A binder to this site on a winged helix DNA-binding domain-containing protein from Alphaproteobacteria faced a mixed chemical problem: aliphatic side chains, acidic groups and basic groups lay close together on a surface formed mainly of helices and loops. All structures and binding outcomes described here came from computation, and none was measured.

Target sequence: MVSDMTEEQPDRIIHQPVRTRIMAALFPLDPGAMLEFRDLKILTGASDGNLGGHITALEKARYIEVIKDFKAKRPRTRLMLSAEGRKAFDAYRTFLRALLDDGG

Starting nanobody (VHH) sequence: QVQLVESGGGLVQAGGSLRLSCAASGFEIGKYLNAWYRQAPGKEREWVAAIFGSDSPPKYADSVKGRFTISRDNAKNTVYLQMNSLKPEDTAVYYCYVGGKGKYWGQGTQVTVSA

The two are predicted to dock like this:
């Protein structure tokens, strides 16, 4: 039986410089641990709007959970890695390792 | 109980060097975001340097790039800030910060750079 070759592709939601950095920062944390929006600004160097858009993309994919509330009447946004996101990033890491290995 | 203790601050002449240490207890510091912040008199606390996980390169504020180096020794559960070519503008209280396990700050250590 001959099947169509389907090349494994990187997760297109994760495979973007800013989103990869967000996932990589959350992945080693203990379950339920959260980073704040300001922590991610430092990590990524992204503008508020750009970072917000990437966070929304990850949330829509269900890879992160976003908690918006207030602290001392100032908006606060916190992020944690979801179970789906952990699984997806682990698969993404495996894909990258396989891609970077060479036959020589 | 989580505790962060900074040390290594002091008085130094411009052009000199200092090495700050932040010893953590009650958790494994290497699993989390580790950062240094500083606060000069009359100013808001500002970010200086950060180190994320084991595989990410350190990040630095533009004002300290090339002069400061953040590093971590997981066996000693300690984060360091090597500060070279110090300038009077670097004078501040320096704070160790950990993000991800909650939000924790050390007590701060004073760095004073004389002209």
């Amino acid at each position: 039986m001959v099947s169509d070759m389907t090349e494994e592709q990187p997760d297109r939601i994760i495979h973007q410089p800013v989103r990869t950095r967000i996932m990589a920062a959350l992945f080693p944390l203990d379950p339920g641990a959260m980073l704040e929006f300001r922590d991610l600004k430092i990590l990524t160097g992204a503008s508020d709007g750009n970072l917000g858009g990437h966070i929304t993309a990850l949330e829509k994919a269900r890879y992160i959970e976003v908690i918006k509330d207030f602290k001392a009447k100032r908006p606060r946004t916190r992020l944690m890695l979801s179970a789906e996101g952990r699984k997806a990033f682990d698969a993404y890491r495996t894909f990258l390792r396989a891609l970077l290995d060479d036959g020589g | 109980q989580v505790q962060l203790v900074e040390s290594g601050g002091g008085l130094v002449q411009a052009g000199g060097s200092l090495r700050l240490s932040c010893a953590a207890s009650g958790f494994e510091i290497g699993k989390y975001l580790n950062a240094w912040y500083r606060q000069a008199p009359g100013k808001e606390r500002e970010w200086v340097a950060a180190i994320f996980g084991s595989d990410s390169p350190p990040k630095y504020a533009d004002s300290v790039k090339g002069r400061f180096t953040i590093s971590r020794d997981n066996a000693k559960n300690t984060v360091y800030l090597q500060m070279n070519s110090l300038k009077p503008e670097d004078t501040a209280v320096y704070y160790c910060y950990v993000g991800g396990k909650g939000k924790y700050w050390g007590q701060g250590t004073q760095v004073t750079v004389s002209a």

Residues were numbered sequentially along each chain, not by an antibody scheme. Each variant was compared with the parent sequence, meaning the best design up to that point, and every swap was in the binder.

Judged against the parent sequence, the Gly99→Ser variant had a far looser predicted hold on the target. Gly99, in CDR3, had only grazed target Leu35, and with serine no reliable complex emerged. That faint contact did not explain so large a loss, and the swap was dropped.

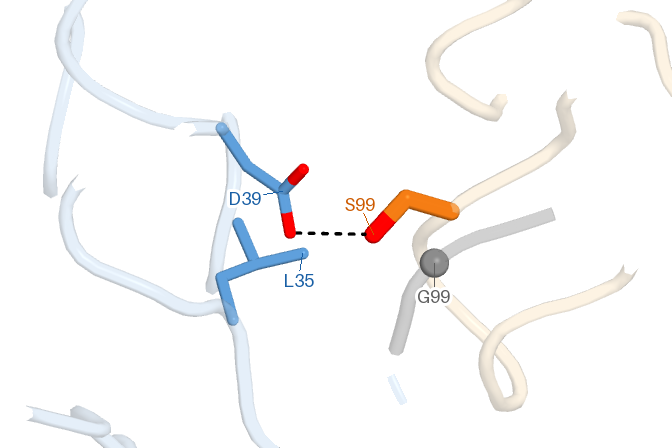
Gly99→Ser is shown near target Leu35 and Asp39, with the old side chain gray, the new one orange and target residues blue. Here and below, any dashes link polar atoms that lie close in one sampled model; the text counts only contacts that most of the models share.

The model suggested that Lys31→Arg with Gly100→Arg severely hindered recognition of the target. Lys31 in CDR1 had formed a salt bridge with target Asp30, and Gly100 in CDR3 a backbone-to-backbone hydrogen bond with target Met34. The variant could not be placed with confidence. Replacing glycine was the more drastic chemical change, but the two effects were not separated.

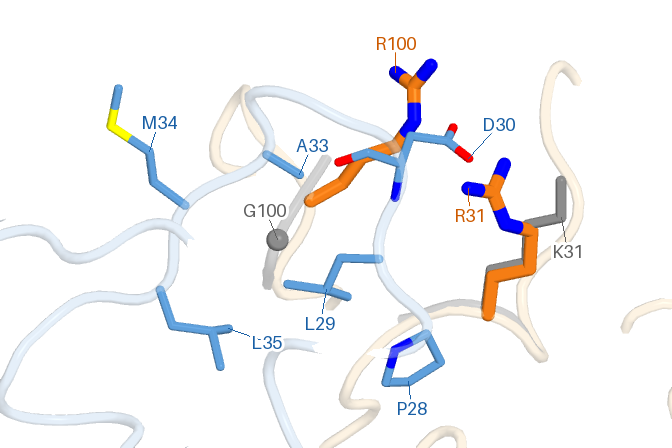
Lys31→Arg and Gly100→Arg are overlaid on the parent pose near target Asp30 and Met34.

Under Gly100→Ile alone, predicted binding was far worse. No dependable pose remained, possibly because a branched side chain was hard to accommodate where the binder's backbone met that of target Met34.

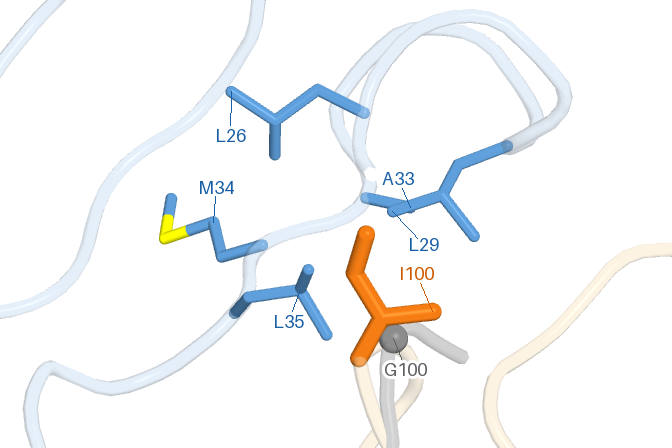
Gly100→Ile is overlaid on the parent pose near target Ala33, Met34 and Leu35.

For Leu33→Tyr with Gly99→Leu, computed affinity was greatly diminished. Leu33 in CDR1 had rested against target Asp39, and Gly99 had lain beside target Leu35. Enlarging both may have crowded the interface, although the uncertain pose left the responsible swap unidentified.

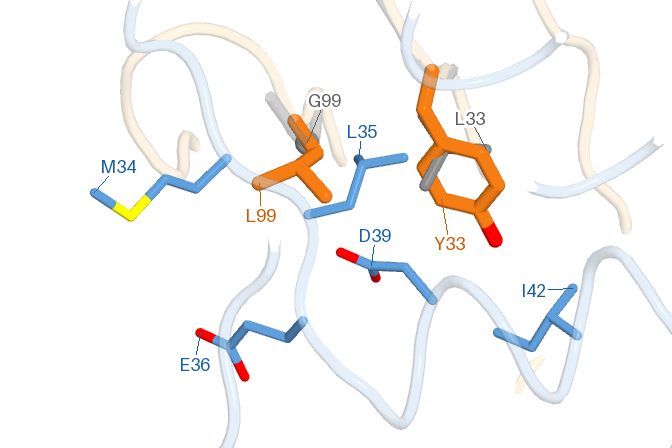
Leu33→Tyr and Gly99→Leu are overlaid on the parent pose near target Leu35, Asp39 and Ile42.

The predicted grip of the Gly100→Leu variant loosened sharply. Leucine branches farther from the backbone than isoleucine, yet it too gave no credible complex. This suggested that the hydrogen bond to target Met34 was best served by the small size or flexibility of glycine.

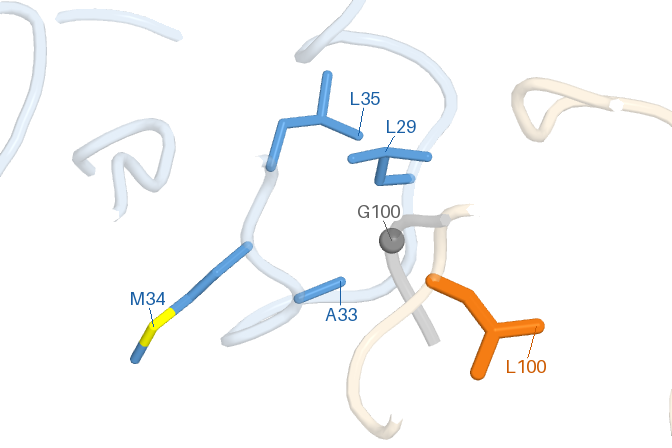
Gly100→Leu is overlaid on the parent pose near target Leu29, Met34 and Leu35.

Modeling suggested that Leu33→Arg with Lys59→Leu greatly loosened binding. Lys59 in CDR2 had leaned on target Leu43, close to the like charge of target Arg21. In principle the pair removed that repulsion and brought a positive charge toward target Asp39, but no convincing pose resulted. Loss of the hydrophobic side chain at position 33 was one possible cause.

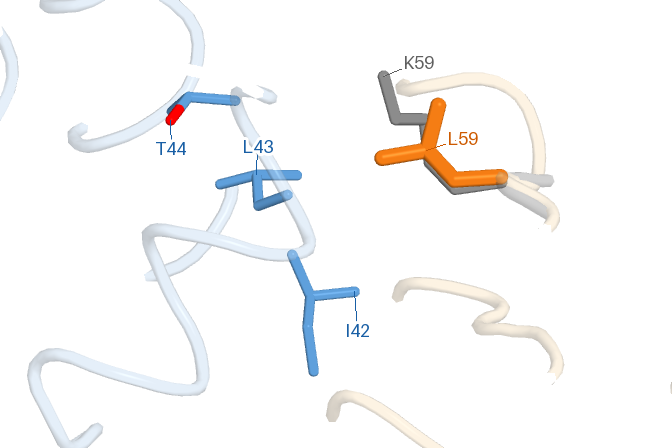
Lys59→Leu is overlaid on the parent pose near target Ile42, Leu43 and Thr44.

Relative to the parent sequence, the Tyr97→His variant's modeled hold was looser. Tyr97 in CDR3 had both pressed against target Asp39 and hydrogen-bonded to it. The shorter histidine probably could not match that reach, though its placement was too uncertain to confirm this.

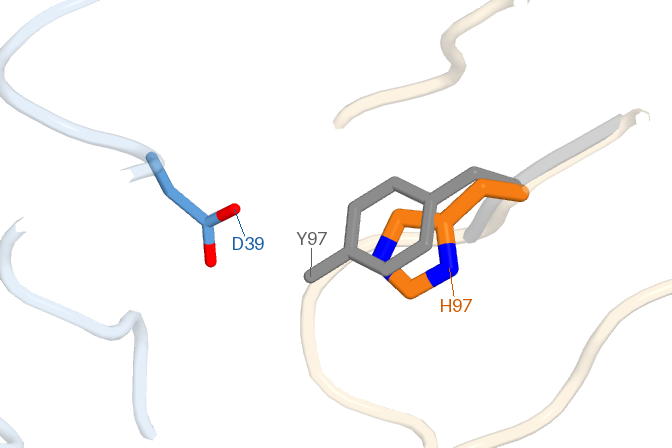
Tyr97→His is overlaid on the parent pose beside target Asp39.

The model indicated that Tyr32→Trp strongly hindered recognition. Tyr32 in CDR1 had packed against target Leu29 and hydrogen-bonded to target Asp30, whereas the variant had no well-defined binding mode. Tryptophan, being larger and lacking the hydroxyl, may have been a poor match for this pairing of a nonpolar and an acidic residue.

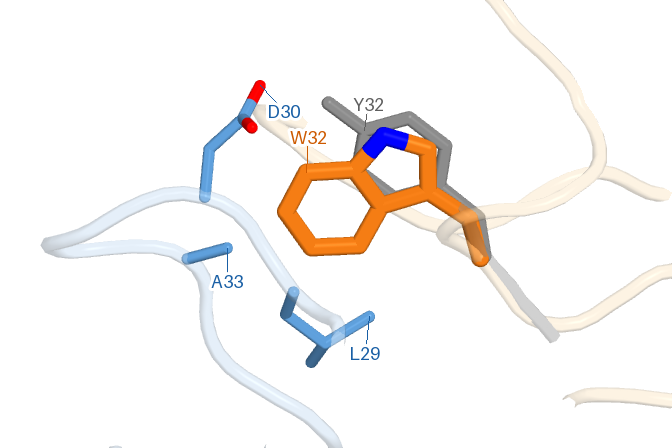
Tyr32→Trp is overlaid on the parent pose near target Leu29, Asp30 and Ala33.

With Tyr32→Phe and Lys103→His, binding was predicted to be far worse. Phenylalanine offered no hydroxyl to target Asp30, and a mostly neutral histidine was unlikely to preserve the salt bridge from Lys103, in CDR3, to target Glu36. No trustworthy pose was obtained, and neither swap could be blamed alone. The starting design remained the parent sequence.

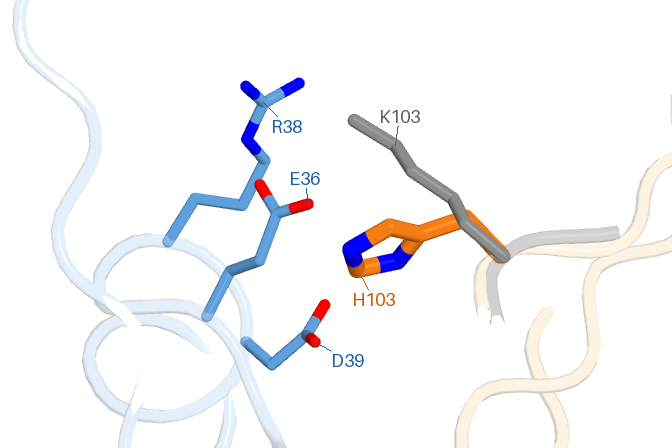
Lys103→His is overlaid on the parent pose near target Glu36, Arg38 and Asp39.

For Leu33→Phe with Pro57→Ile, computed affinity improved. Phe33 kept leucine's contact with target Asp39 and extended to target Ile42. In CDR2, Pro57 had lacked a steady contact, and Ile57 only brushed target Arg21. Elsewhere, binder Phe52 gained packing against target Ala25, and binder Lys101 a salt bridge to target Asp30. Broader coverage of the helix by the aromatic ring was a plausible explanation, although neither swap was tested alone. Both were carried forward.

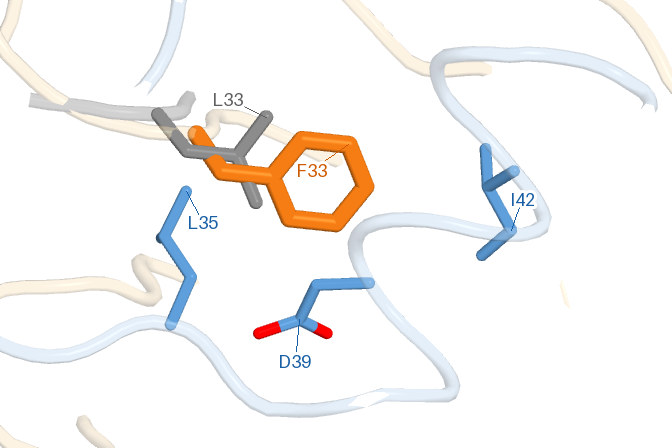
Leu33→Phe is shown with target Leu35, Asp39 and Ile42.

The modeled grip of the Lys103→Ser variant tightened. Lysine had packed and paired with target Glu36, but had also sat near the positive charges of target Arg38 and Lys71. Serine held Glu36 through an uncharged hydrogen bond. Relief of repulsion apparently outweighed the loss of this salt bridge and of the one between binder Lys101 and target Asp30. Ser103 entered the parent sequence.

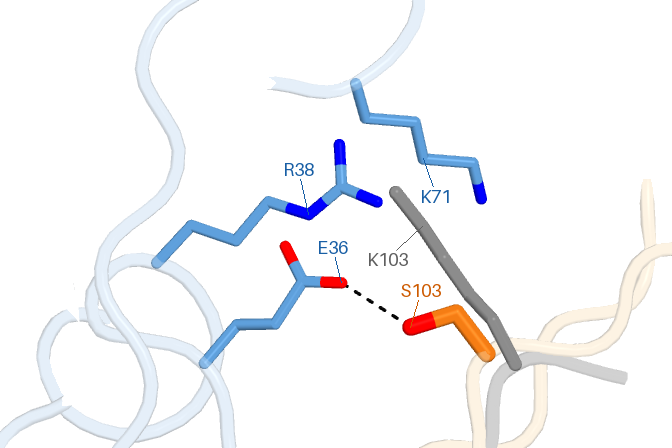
Lys103→Ser is shown with target Glu36, Arg38 and Lys71.

The modeled complex suggested that Gly100→Ile, made in this parent sequence, greatly loosened binding. The backbone hydrogen bond to target Met34 survived, so the contacts did not account for the loss. Strain in the loop was a possibility.

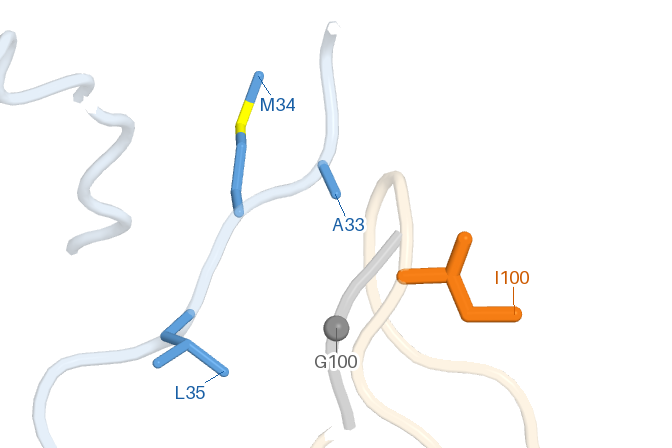
Gly100→Ile is shown with target Ala33, Met34 and Leu35.

Judged against the parent sequence, the variant combining Tyr32→Arg and Gly99→Arg had a far looser predicted hold. It gave up the tyrosine that had engaged target Leu29 and Asp30, and put a long, charged side chain where glycine had lightly touched target Leu35 and Asp39. Despite the nearby acidic groups, no reliable complex formed, and either swap could have been responsible.

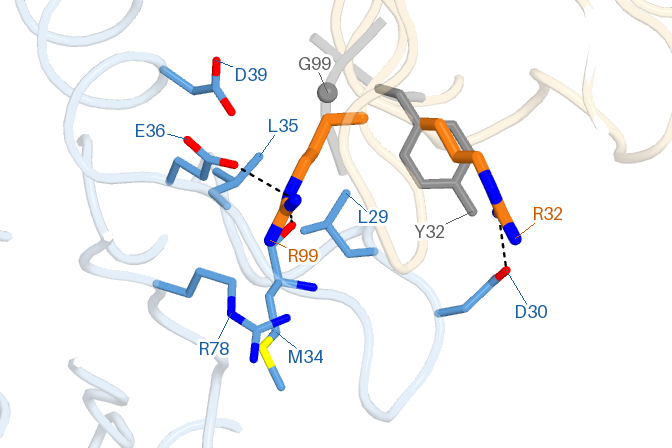
Tyr32→Arg and Gly99→Arg are shown with target Leu29, Asp30, Leu35 and Asp39.

The model suggested that Gly99→Ser with Lys101→Arg enhanced recognition. Ser99 turned a marginal contact with target Asp39 into a hydrogen bond. In CDR3, Lys101 had skimmed target Ala33 and Met34, while Arg101 skimmed target Asp30, Pro31 and Ala33. Binder Phe52 also gained packing against target Leu29. Because Gly99→Ser alone had fared very poorly in the starting design, its acceptance here presumably depended on Arg101, on the swaps retained earlier, or on both. The pair was kept.

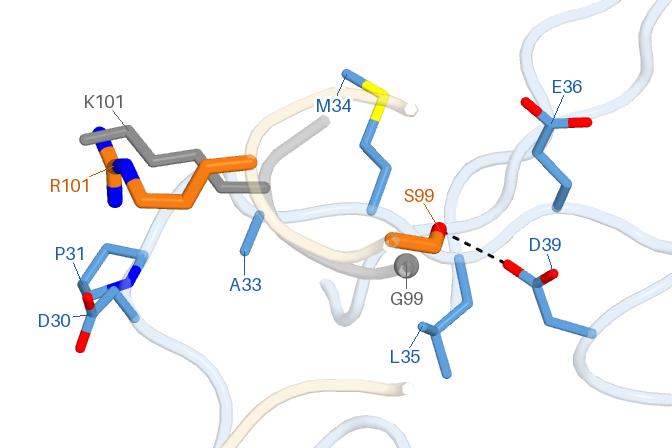
Gly99→Ser and Lys101→Arg are shown with target Asp30, Pro31, Ala33 and Asp39.

Under Gly100→Ile in the updated parent sequence, predicted binding was worse. The hydrogen bond to target Met34 again persisted, but other contacts shifted. Binder Lys31 traded its salt bridge with target Asp30 for packing and a backbone hydrogen bond, and binder Tyr32 gained packing on the same aspartate. Binder Tyr32 and Phe52 both lost their packing against target Leu29, suggesting that the added bulk disturbed the neighboring loops. Glycine was retained.

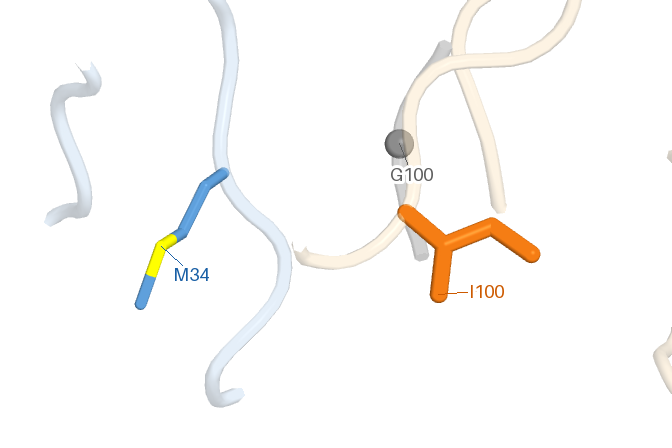
Gly100→Ile is shown beside target Met34.

For Pro58→Ile, computed affinity improved over the parent sequence. Neither residue at this CDR2 position made a steady contact with the target, so contacts did not explain the gain. Removing proline's backbone constraint may have let the loop settle differently. The swap was carried forward.

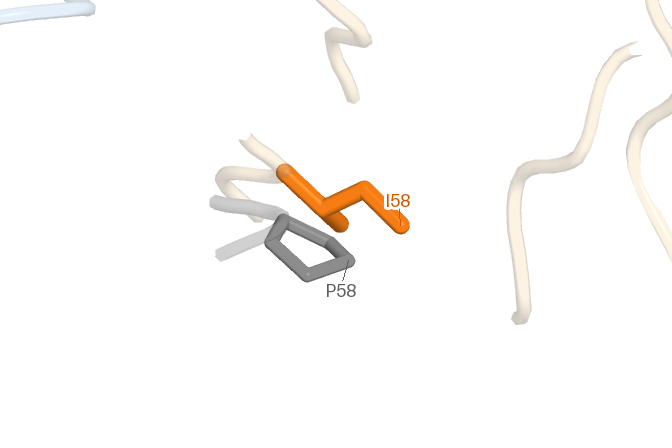
Pro58→Ile is shown, with no target residue near enough to be drawn.

The predicted grip of the Lys59→Ile variant neither tightened nor loosened appreciably. Both side chains lay against target Ile42 and Leu43, which suggested that lysine contributed here mainly through its hydrocarbon stem. The parent sequence kept Lys59.

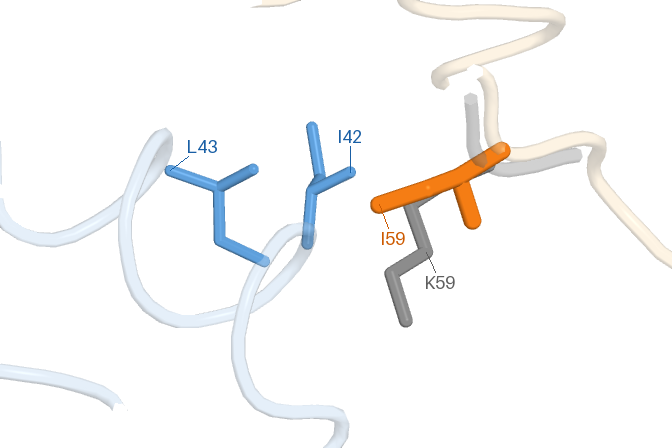
Lys59→Ile is shown with target Ile42 and Leu43.

The best design overall carried Leu33→Phe, Pro57→Ile, Pro58→Ile, Gly99→Ser, Lys101→Arg and Lys103→Ser. It was predicted to bind far better than the starting nanobody, and its interface was modeled with confidence.

Final sequence: QVQLVESGGGLVQAGGSLRLSCAASGFEIGKYFNAWYRQAPGKEREWVAAIFGSDSIIKYADSVKGRFTISRDNAKNTVYLQMNSLKPEDTAVYYCYVSGRGSYWGQGTQVTVSA

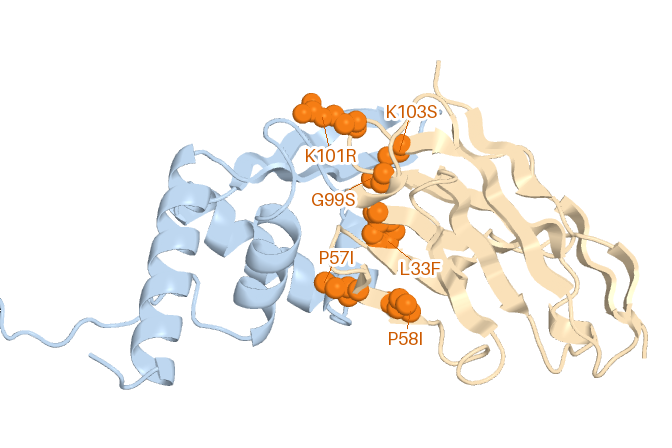
The whole final complex is shown with the target pale blue, the binder pale orange and the side chains that differ from the start as orange spheres.

Taken together, the predictions favored aromatic and aliphatic cover for the target's nonpolar residues. In the final complex, binder Phe33 lay on target Asp39, Ile42 and Leu43, and binder Phe52 on target Ala25, Leu29, Leu35 and Leu43. Framework Trp47 added packing on target Ile42, while lysine and isoleucine served about equally at binder position 59. Isoleucine was preferred to proline at position 58 without any direct contact.

Around this packing, the favored binder met each of the site's acidic residues with a hydroxyl-bearing side chain: Tyr32 for target Asp30, Tyr97 and Ser99 for target Asp39, and Ser103 for target Glu36. Binder Arg101 ultimately formed a salt bridge with target Asp30 and a hydrogen bond to the backbone of target Pro31, and binder Gly100 paired with the backbone of target Met34.

The predictions disfavored bulky replacements for Gly100, tryptophan at position 32, histidine at position 97, and lysine at position 103 beside target Arg38 and Lys71. Phenylalanine or arginine at 32, tyrosine or arginine at 33, and leucine or arginine at 99 also fared poorly, though only paired swaps tested them. Serine at 99 was favored only in the company of other changes.